A nanobody against a universal stress protein

How do you hold on to a surface where greasy side chains lie among charged ones, and where much of the chain runs in loops? That is the problem at this site on a universal stress protein from Alphaproteobacteria. Leucines, isoleucines and aromatic rings offer surface to bury, but the glutamates and lysines beside them need either water or a polar partner.

Here is the target: MFKKILHANDGSEGAFRALAEAIEIAKLHGAELHMVSVEEIQWMPGSREEVIGEKELKNHRFEDAIKRAKRQAKKQKLEITTHLLIGHPVKAISEFAKQKGFDVLVIGYVGHSRLHDMLIGGTAERLVRLAPCTVIVVK

And here is the starting nanobody: QVQLAESGGGLVQPGGSLRLSCSASGGDSYIGIMGWYRQAPGKQRELVASIIVMDSDNTNYADSVKGRFTISRDNVEKRVYLEMNNLKPEDTAVYYCNAWTFDGNYWGQGTQVTVSS

The two are predicted to dock like this:
């Protein structure tokens, strides 16, 4: 039974199509809906300031995506809980889903990576293989 | 509040080795970055090494310690290590553990490392 749904969102339009389906599934099942976004860190060469990574995190790029997701869920009279993680998307999302006991992970078919229409995105492919729960991939 | 506990400092001879350990407890915040900083007398605190907790191959080192120091993470616990090899007198400092979260930075109390004949 779908009781606790996790949607992973990288800010892409494919992610928002997947969010729309996650919202419908949550409404149909009366499930909790959560959204997770993962910030990847790239170190600045030669930097001695601890703040460079901190500046990136304080100005996280998912602010607009979170606002958009909350507006979409609110229009459907559904509360959505949002989370920010740091790390490798596949590892972070999989571990989060396990630790928090999510029943299902809802993801987009293609994220920010440029791929042909018929090819699954790299993150999506790895999540299908490695996630600790049922995965729904939305085209 | 995240709380950090450091251990493993001490006095060693040049060329010696030490292993620092830092464990994190408390708080509900997800720790994204853990690392080690050091401060010698009269100098500013500087980065030694950092590790992305959920991407543990993603590490960063100060140039002065590359090849001699290794940061690593316990695969089960919120714990990181700093293996310090071929220690030099200029590595003498108070070493601080750091944990970065979206809610703030957290620091340990520091552990003294002294490299002297």
């Amino acid at each position: 039974m779908f009781k606790k749904i996790l949607h992973a969102n990288d800010g892409s339009e494919g992610a928002f199509r997947a969010l729309a389906e996650a919202i419908e599934i949550a409404k149909l099942h009366g499930a909790e809906l959560h959204m997770v976004s993962v910030e990847e860190i790239q170190w600045m060469p030669g930097s001695r300031e601890e703040v460079i990574g901190e500046k990136e995190l304080k100005n996280h790029r998912f602010e607009d995506a979170i606002k958009r997701a909350k507006r979409q869920a609110k229009k459907q009279k559904l509360e959505i809980t949002t989370h920010l993680l740091i790390g490798h998307p596949v590892k972070a999302i999989s571990e989060f889903a396990k630790q928090k006991g999510f029943d299902v992970l809802v993801i987009g078919y293609v994220g920010h990576s440029r791929l042909h229409d018929m090819l699954i995105g790299g993150t999506a492919e790895r999540l299908v293989r490695l996630a600790p729960c049922t995965v729904i991939v939305v085209k | 509040q995240v709380q950090l506990a450091e251990s493993g400092g001490g006095l060693v001879q040049p060329g010696g080795s030490l292993r620092l350990s830092c464990s994190a407890s408390g708080g509900d915040s997800y720790i994204g970055i853990m690392g080690w900083y050091r401060q010698a007398p009269g100098k500013q605190r500087e980065l030694v090494a950092s590790i992305i907790v959920m991407d543990s191959d993603n590490t960063n080192y100060a140039d002065s310690v590359k090849g001699r120091f290794t940061i690593s993470r316990d695969n089960v616990e919120k714990r990181v290590y700093l293996e310090m090899n071929n220690l030099k007198p200029e590595d003498t400092a108070v070493y601080y553990c750091n944990a970065w979260t979206f809610d703030g930075n957290y620091w340990g109390q520091g552990t003294q490392v002294t490299v002297s004949s």

Every structure and every change in binding that follows is computed, and none is measured. Residues are numbered sequentially along each chain, without an antibody numbering scheme. Each mutant is built on the best design so far, the incumbent, and compared with it.

We begin with Thr59Ile/Trp100Arg/Phe102Trp. According to the prediction, it makes the binder worse at holding the target. In the binder's CDR3 loop, Trp100 lies against target Glu54, Leu57 and Ile86, and Phe102 against Leu57, Leu84 and Ile86. Thr59, in CDR2, only grazes target Trp43. The mutant cannot be placed reliably, so its new contacts are unknown, and no single substitution can take the blame.

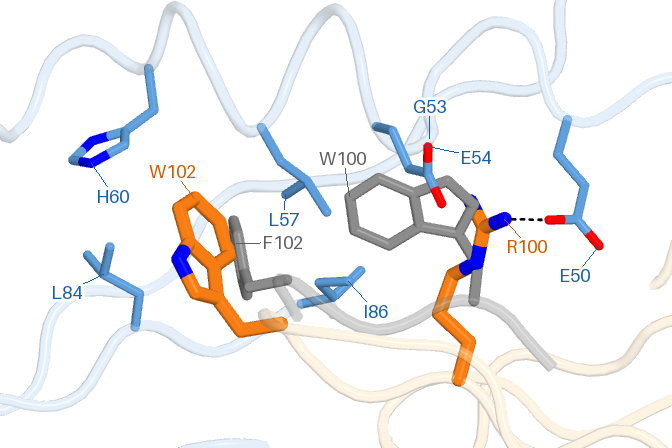
Phe102Trp and Trp100Arg near target Glu54, Leu57, Leu84 and Ile86, with old side chains gray, new ones orange and target residues blue. The close-ups each come from a single predicted structure, whose polar contacts are dashed; some don't hold up in repeat predictions, and the text doesn't count them.

The sequence containing Asp55Tyr/Asn58Gln/Trp100Val is predicted to bind far more loosely. In CDR2, Asp55 rests on target Gly87 and His88, while Asn58 hydrogen-bonds to target Trp43 and the backbone of Ile41. No dependable pose emerges, but enlarging both residues while shrinking the binder's Trp100 may disturb the fit of two loops at once.

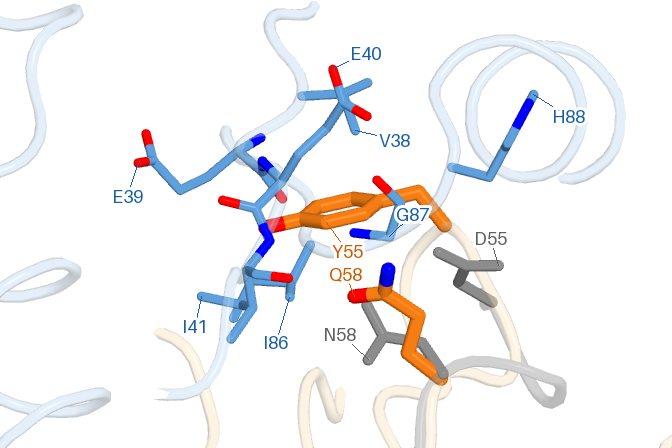
Asp55Tyr and Asn58Gln laid onto the incumbent's pose, near target Ile41, Gly87 and His88.

Here's what Gly32Tyr/Ile33Glu/Ser56Asn does to this binder: it sharply lowers predicted affinity. In CDR1, Gly32 brushes target Ile86 and Ile33 leans on target Trp43, while Ser56 in CDR2 has no lasting contact. The mutant's placement is uncertain. Plausibly, a carboxylate is a poor substitute for hydrocarbon against that tryptophan, or the tyrosine lacks room.

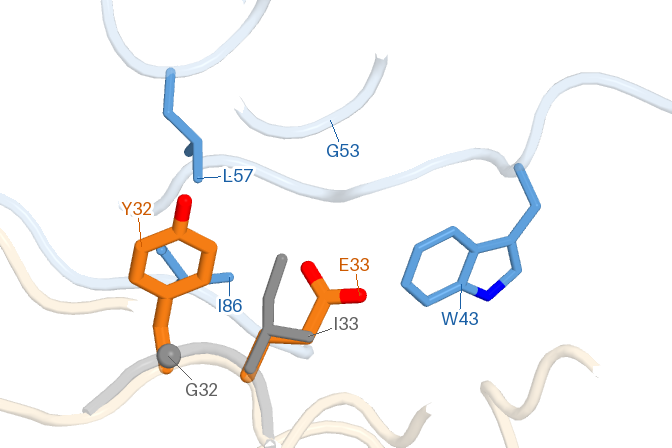
Ile33Glu and Gly32Tyr laid onto the incumbent's pose, near target Trp43, Leu57 and Ile86.

Consider Ile33Phe/Ile52Thr/Phe102Gln, which is expected to be far looser than the incumbent. Binder Ile33 and Ile52 both touch target Trp43, and Ile52, in CDR2, also reaches target Ile41 and Ile86. We have no trustworthy new pose, though polar residues at binder positions 52 and 102 would presumably cover the target's hydrophobic surface less well.

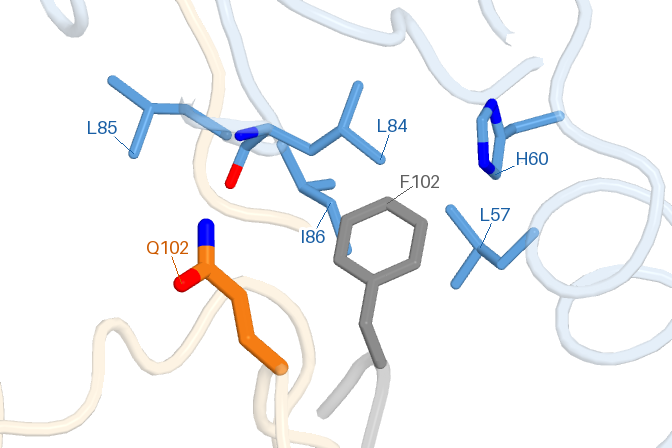
Phe102Gln superimposed on the incumbent's pose, beside target Leu57, Leu84 and Ile86.

Relative to the incumbent, Asn58Asp/Trp100Arg/Asn105Gln is predicted to bind worse. Along with the CDR3 tryptophan, it replaces two hydrogen-bonding asparagines: Asn58, which engages target Ile41 and Trp43, and Asn105 in CDR3, which engages target Glu54. Such bonds are sensitive to charge and reach, but without a settled pose that explanation stays tentative.

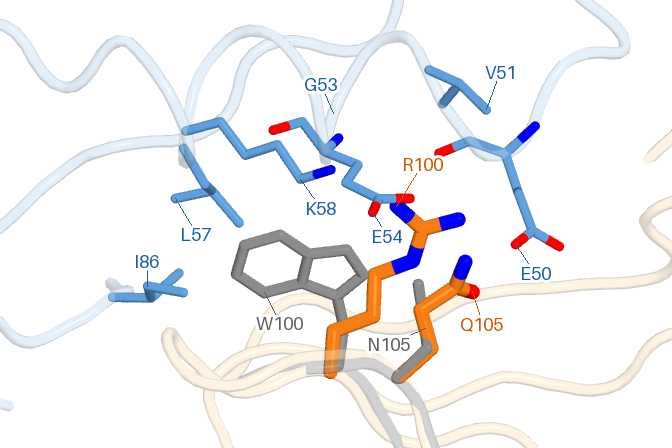
Trp100Arg and Asn105Gln laid onto the incumbent's pose, near target Glu50, Glu54 and Leu57.

Now take Asp55Gly alone. The prediction is that it makes the binder far worse at holding the target. The side chain that met target Gly87 and His88 is gone, and no clear binding arrangement remains. This time the loss belongs to one substitution. The aspartate may matter through its contacts, or glycine may leave CDR2 too flexible.

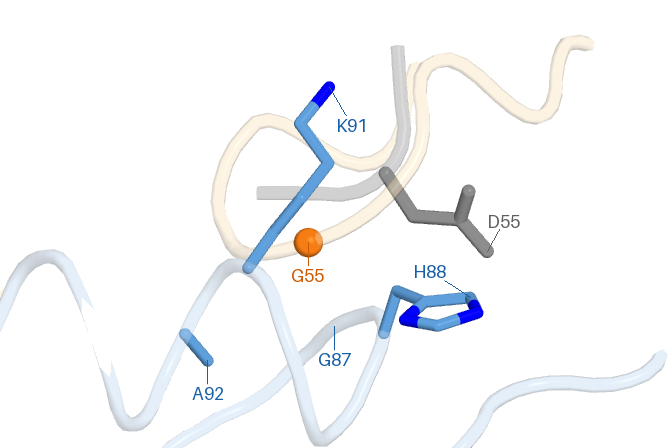
Asp55Gly superimposed on the incumbent's pose, beside target Gly87, His88 and Lys91.

The sequence containing Ile33Ala/Ile52Thr/Asp55Tyr is computed to bind more loosely. It trims both binder isoleucines that meet target Trp43 and puts a bulky ring where aspartate met target Gly87 and His88. Lost packing and crowding are both reasonable guesses, since the mutant's position is unresolved.

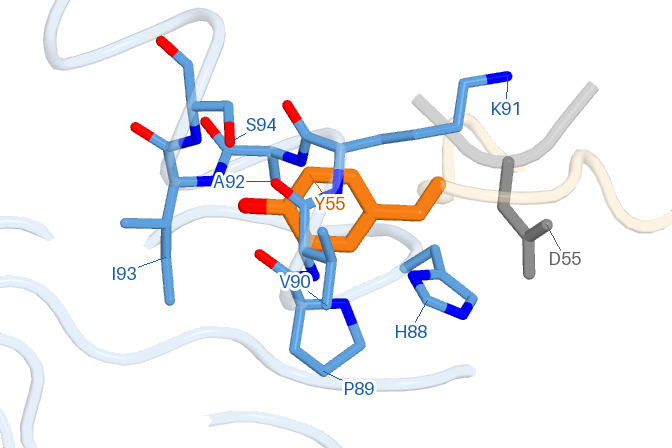
Asp55Tyr laid onto the incumbent's pose, near target His88, Lys91 and Ala92.

What does Tyr30Trp/Ile33Lys/Met54Ser do to this binder? It lowers predicted affinity. Tyr30 in CDR1 sits against target Leu85 and Phe96. Met54 in CDR2 touches Ala92 and Glu95 on a target helix and makes a backbone-to-backbone hydrogen bond with target His88. The new contacts cannot be assigned, but serine offers less packing surface, and lysine would bring a charge up to target Trp43.

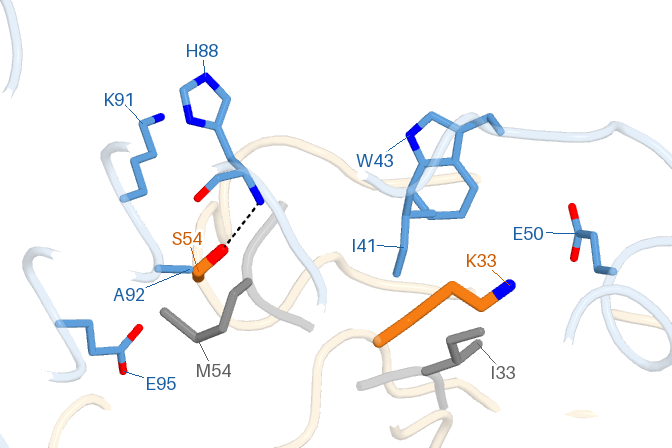
Met54Ser and Ile33Lys with target Trp43, His88, Ala92 and Glu95.

Compared with the incumbent, Gly32Pro/Met54Leu/Trp100Arg is expected to be tighter, and all three substitutions are carried forward. Where glycine only skimmed target Ile86, Pro32 presses against both Ile86 and Leu57. Binder Leu54 keeps target Ala92 and Glu95 and adds Leu85, though the backbone bond to His88 is lost. The pose shifts, and binder Asp55 gains a hydrogen bond to that histidine's backbone. Binder Arg100 leaves the tryptophan's partners and lies against target Glu50.

The added hydrophobic contact may explain the gain, but we cannot divide the credit. Notice that Trp100Arg also appears in two losing mutants: a combination's result says little about any one member.

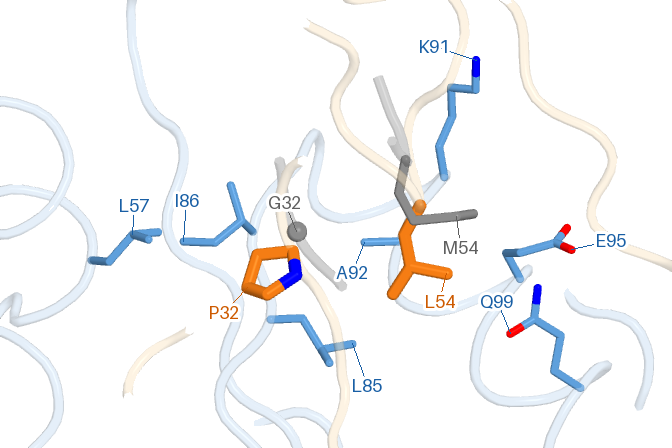
Met54Leu and Gly32Pro with target Leu57, Leu85, Ile86, Ala92 and Glu95.

Relative to this new incumbent, Thr59Ile is predicted to bind better, and it stays. Threonine and isoleucine alike make only glancing contact with target Trp43, so the contacts do not explain the improvement. This substitution, too, has already appeared in a losing combination.

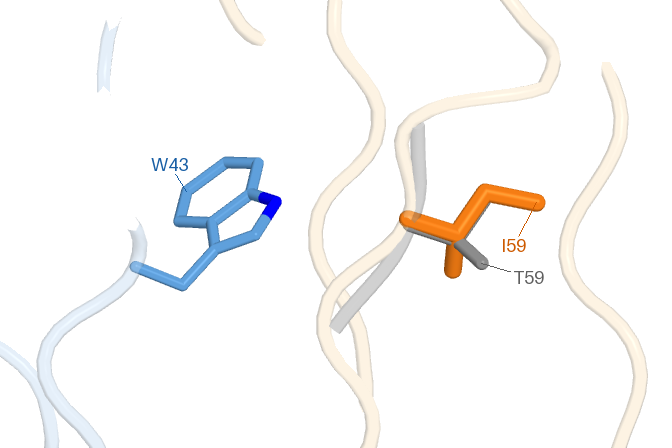
Thr59Ile beside target Trp43.

According to the prediction, Leu54Pro makes the binder far worse at holding the target. The leucine spans target Leu85, Ala92 and Glu95, whereas the proline mutant finds no convincing pose. Proline has less reach, lacks a backbone NH and restricts the chain, so it may cost both packing and the shape of CDR2.

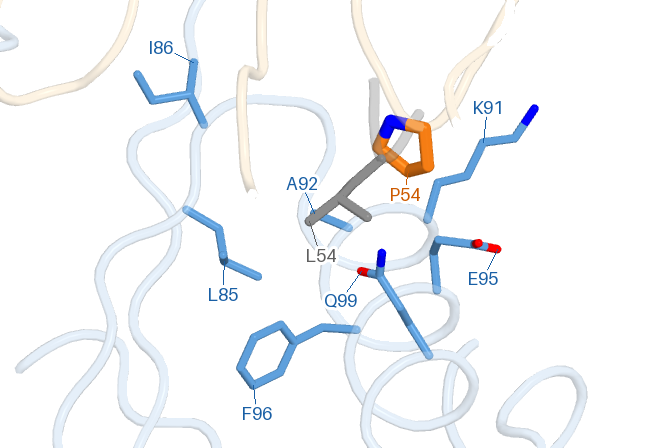
Leu54Pro with target Leu85, Ala92 and Glu95.

The sequence containing Asn58Leu is modelled as binding far more loosely. In the incumbent, Asn58 still hydrogen-bonds to target Trp43. Leucine is similar in size, but its side chain cannot make that bond. Although the mutant cannot be positioned with confidence, this isolated change suggests that the polar amide matters here.

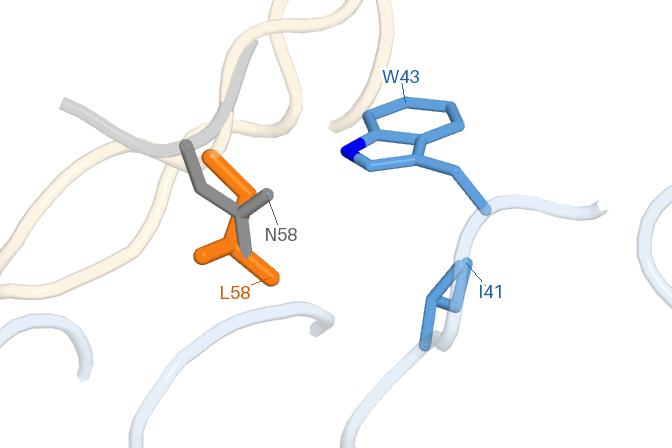
Asn58Leu laid onto the incumbent's pose, beside target Ile41 and Trp43.

Here's what Leu54Ser/Asp57Asn/Ile59Thr does: it greatly lowers predicted affinity. Binder Ser54 gains a hydrogen bond to the backbone of target Ile86 and keeps Ala92, but gives up Leu85 and Glu95. Also in CDR2, Asp57 has a salt bridge with target Lys91, which neutral asparagine reduces to a faint touch. Binder position 59 still grazes target Trp43, but the return to threonine undoes a favorable substitution.

Elsewhere, binder Pro32 loses target Leu57, and framework Tyr37 loses both its hydrogen bond to the backbone of target Glu50 and its contact with target Ile52. The new hydrogen bond apparently cannot repay all this.

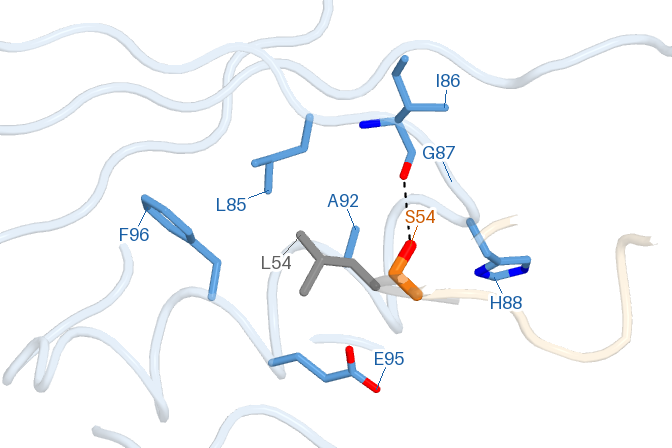
Leu54Ser with target Leu85, Ile86, Ala92 and Glu95.

Next comes Leu54Tyr/Ile59Thr/Asn105Gln, expected to be far looser than the incumbent. The tyrosine keeps the leucine's partners and adds target Phe96 and Gln99, but the pose shifts. Binder Asn105 hydrogen-bonds to the backbone of target Gly53 and Lys55 in the incumbent, whereas neither Gln105 nor Thr59 holds a steady contact. Binder Pro32 and Tyr37 suffer the same losses as in the previous mutant. One side chain can touch more of the target while the interface as a whole deteriorates.

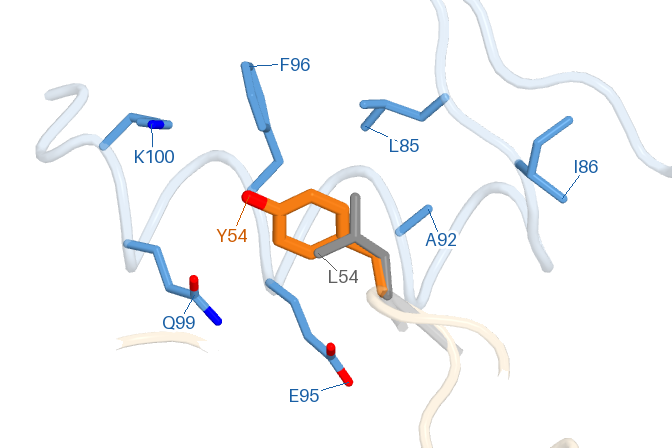
Leu54Tyr with target Leu85, Ala92, Glu95, Phe96 and Gln99.

Relative to the incumbent, Tyr30Ile/Phe102Trp/Asp103Glu is predicted to bind better, and it is kept. Binder Trp102 retains target Leu57, Leu84 and Ile86, reaches Glu39, and hydrogen-bonds to the backbone of Leu84. That suits an indole, which offers a broad hydrophobic face and an NH that phenylalanine's ring lacks. Binder Ile30 trades the tyrosine's contact with target Leu85 and its bond to the Ile86 backbone for packing against target Phe96 and Lys100, and binder Leu54 now meets Phe96 too. Neither acid at CDR3 position 103 steadily touches the target. The contacts point toward positions 30 and 102, but neither is tested alone.

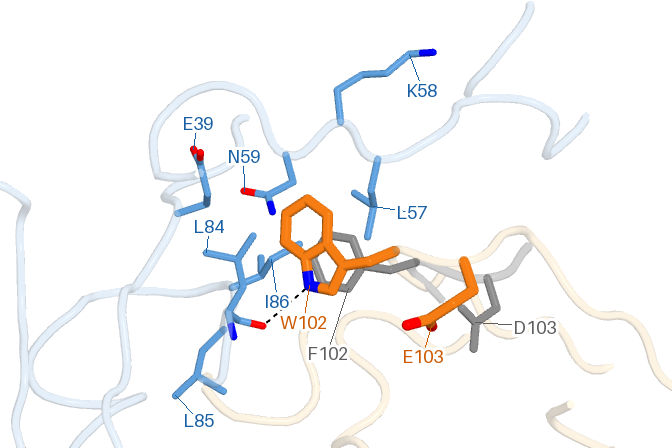
Phe102Trp and Asp103Glu with target Glu39, Leu57, Leu84 and Ile86.

That mutant is the best design overall, with a confidently modelled interface and far better predicted binding than the start. It carries Tyr30Ile/Gly32Pro/Met54Leu/Thr59Ile/Trp100Arg/Phe102Trp/Asp103Glu.

Here is its sequence: QVQLAESGGGLVQPGGSLRLSCSASGGDSIIPIMGWYRQAPGKQRELVASIIVLDSDNINYADSVKGRFTISRDNVEKRVYLEMNNLKPEDTAVYYCNARTWEGNYWGQGTQVTVSS

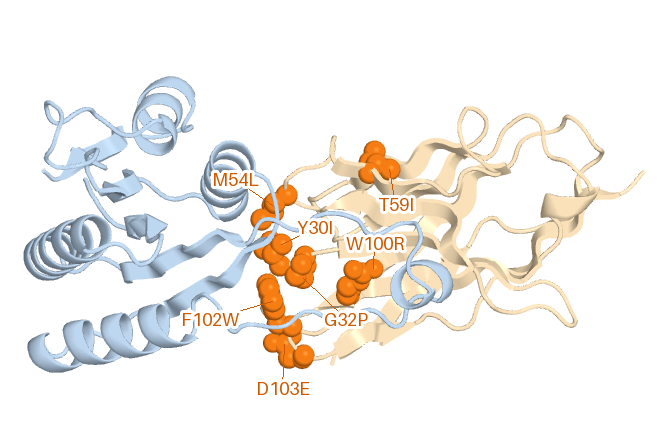
The whole final complex, with the target pale blue, the binder pale orange and side chains that differ from the start as orange spheres.

So what does this target want from a binder? The predictions favor well-fitted hydrophobic cover: Pro32 and Trp102 over target Leu57 and Ile86, the aliphatic Ile30 and Leu54 against the helix bearing target Phe96, and the binder's Ile33 and Ile52 against target Trp43. They also favor isoleucine over threonine at binder position 59, for no evident structural reason.

Around that packing, they favor specific polar partners. Binder Asn58 bonds to target Trp43, and Asn105 to the backbone of target Gly53 and Lys55. Binder Asp55, Arg100 and framework Arg73 form salt bridges with target Lys91, Glu50 and Glu95 respectively, while framework Tyr37, Arg45 and Leu47 hold the target's backbone from Glu50 to Ile52.

The clearest things to avoid, each predicted to be very costly alone, are proline at binder position 54, glycine at 55 and leucine at 58. With less certainty, since they come only in combinations, the predictions also disfavor replacing Ile33, making positions 52 or 102 polar, putting serine or tyrosine at 54, and lengthening Asn105.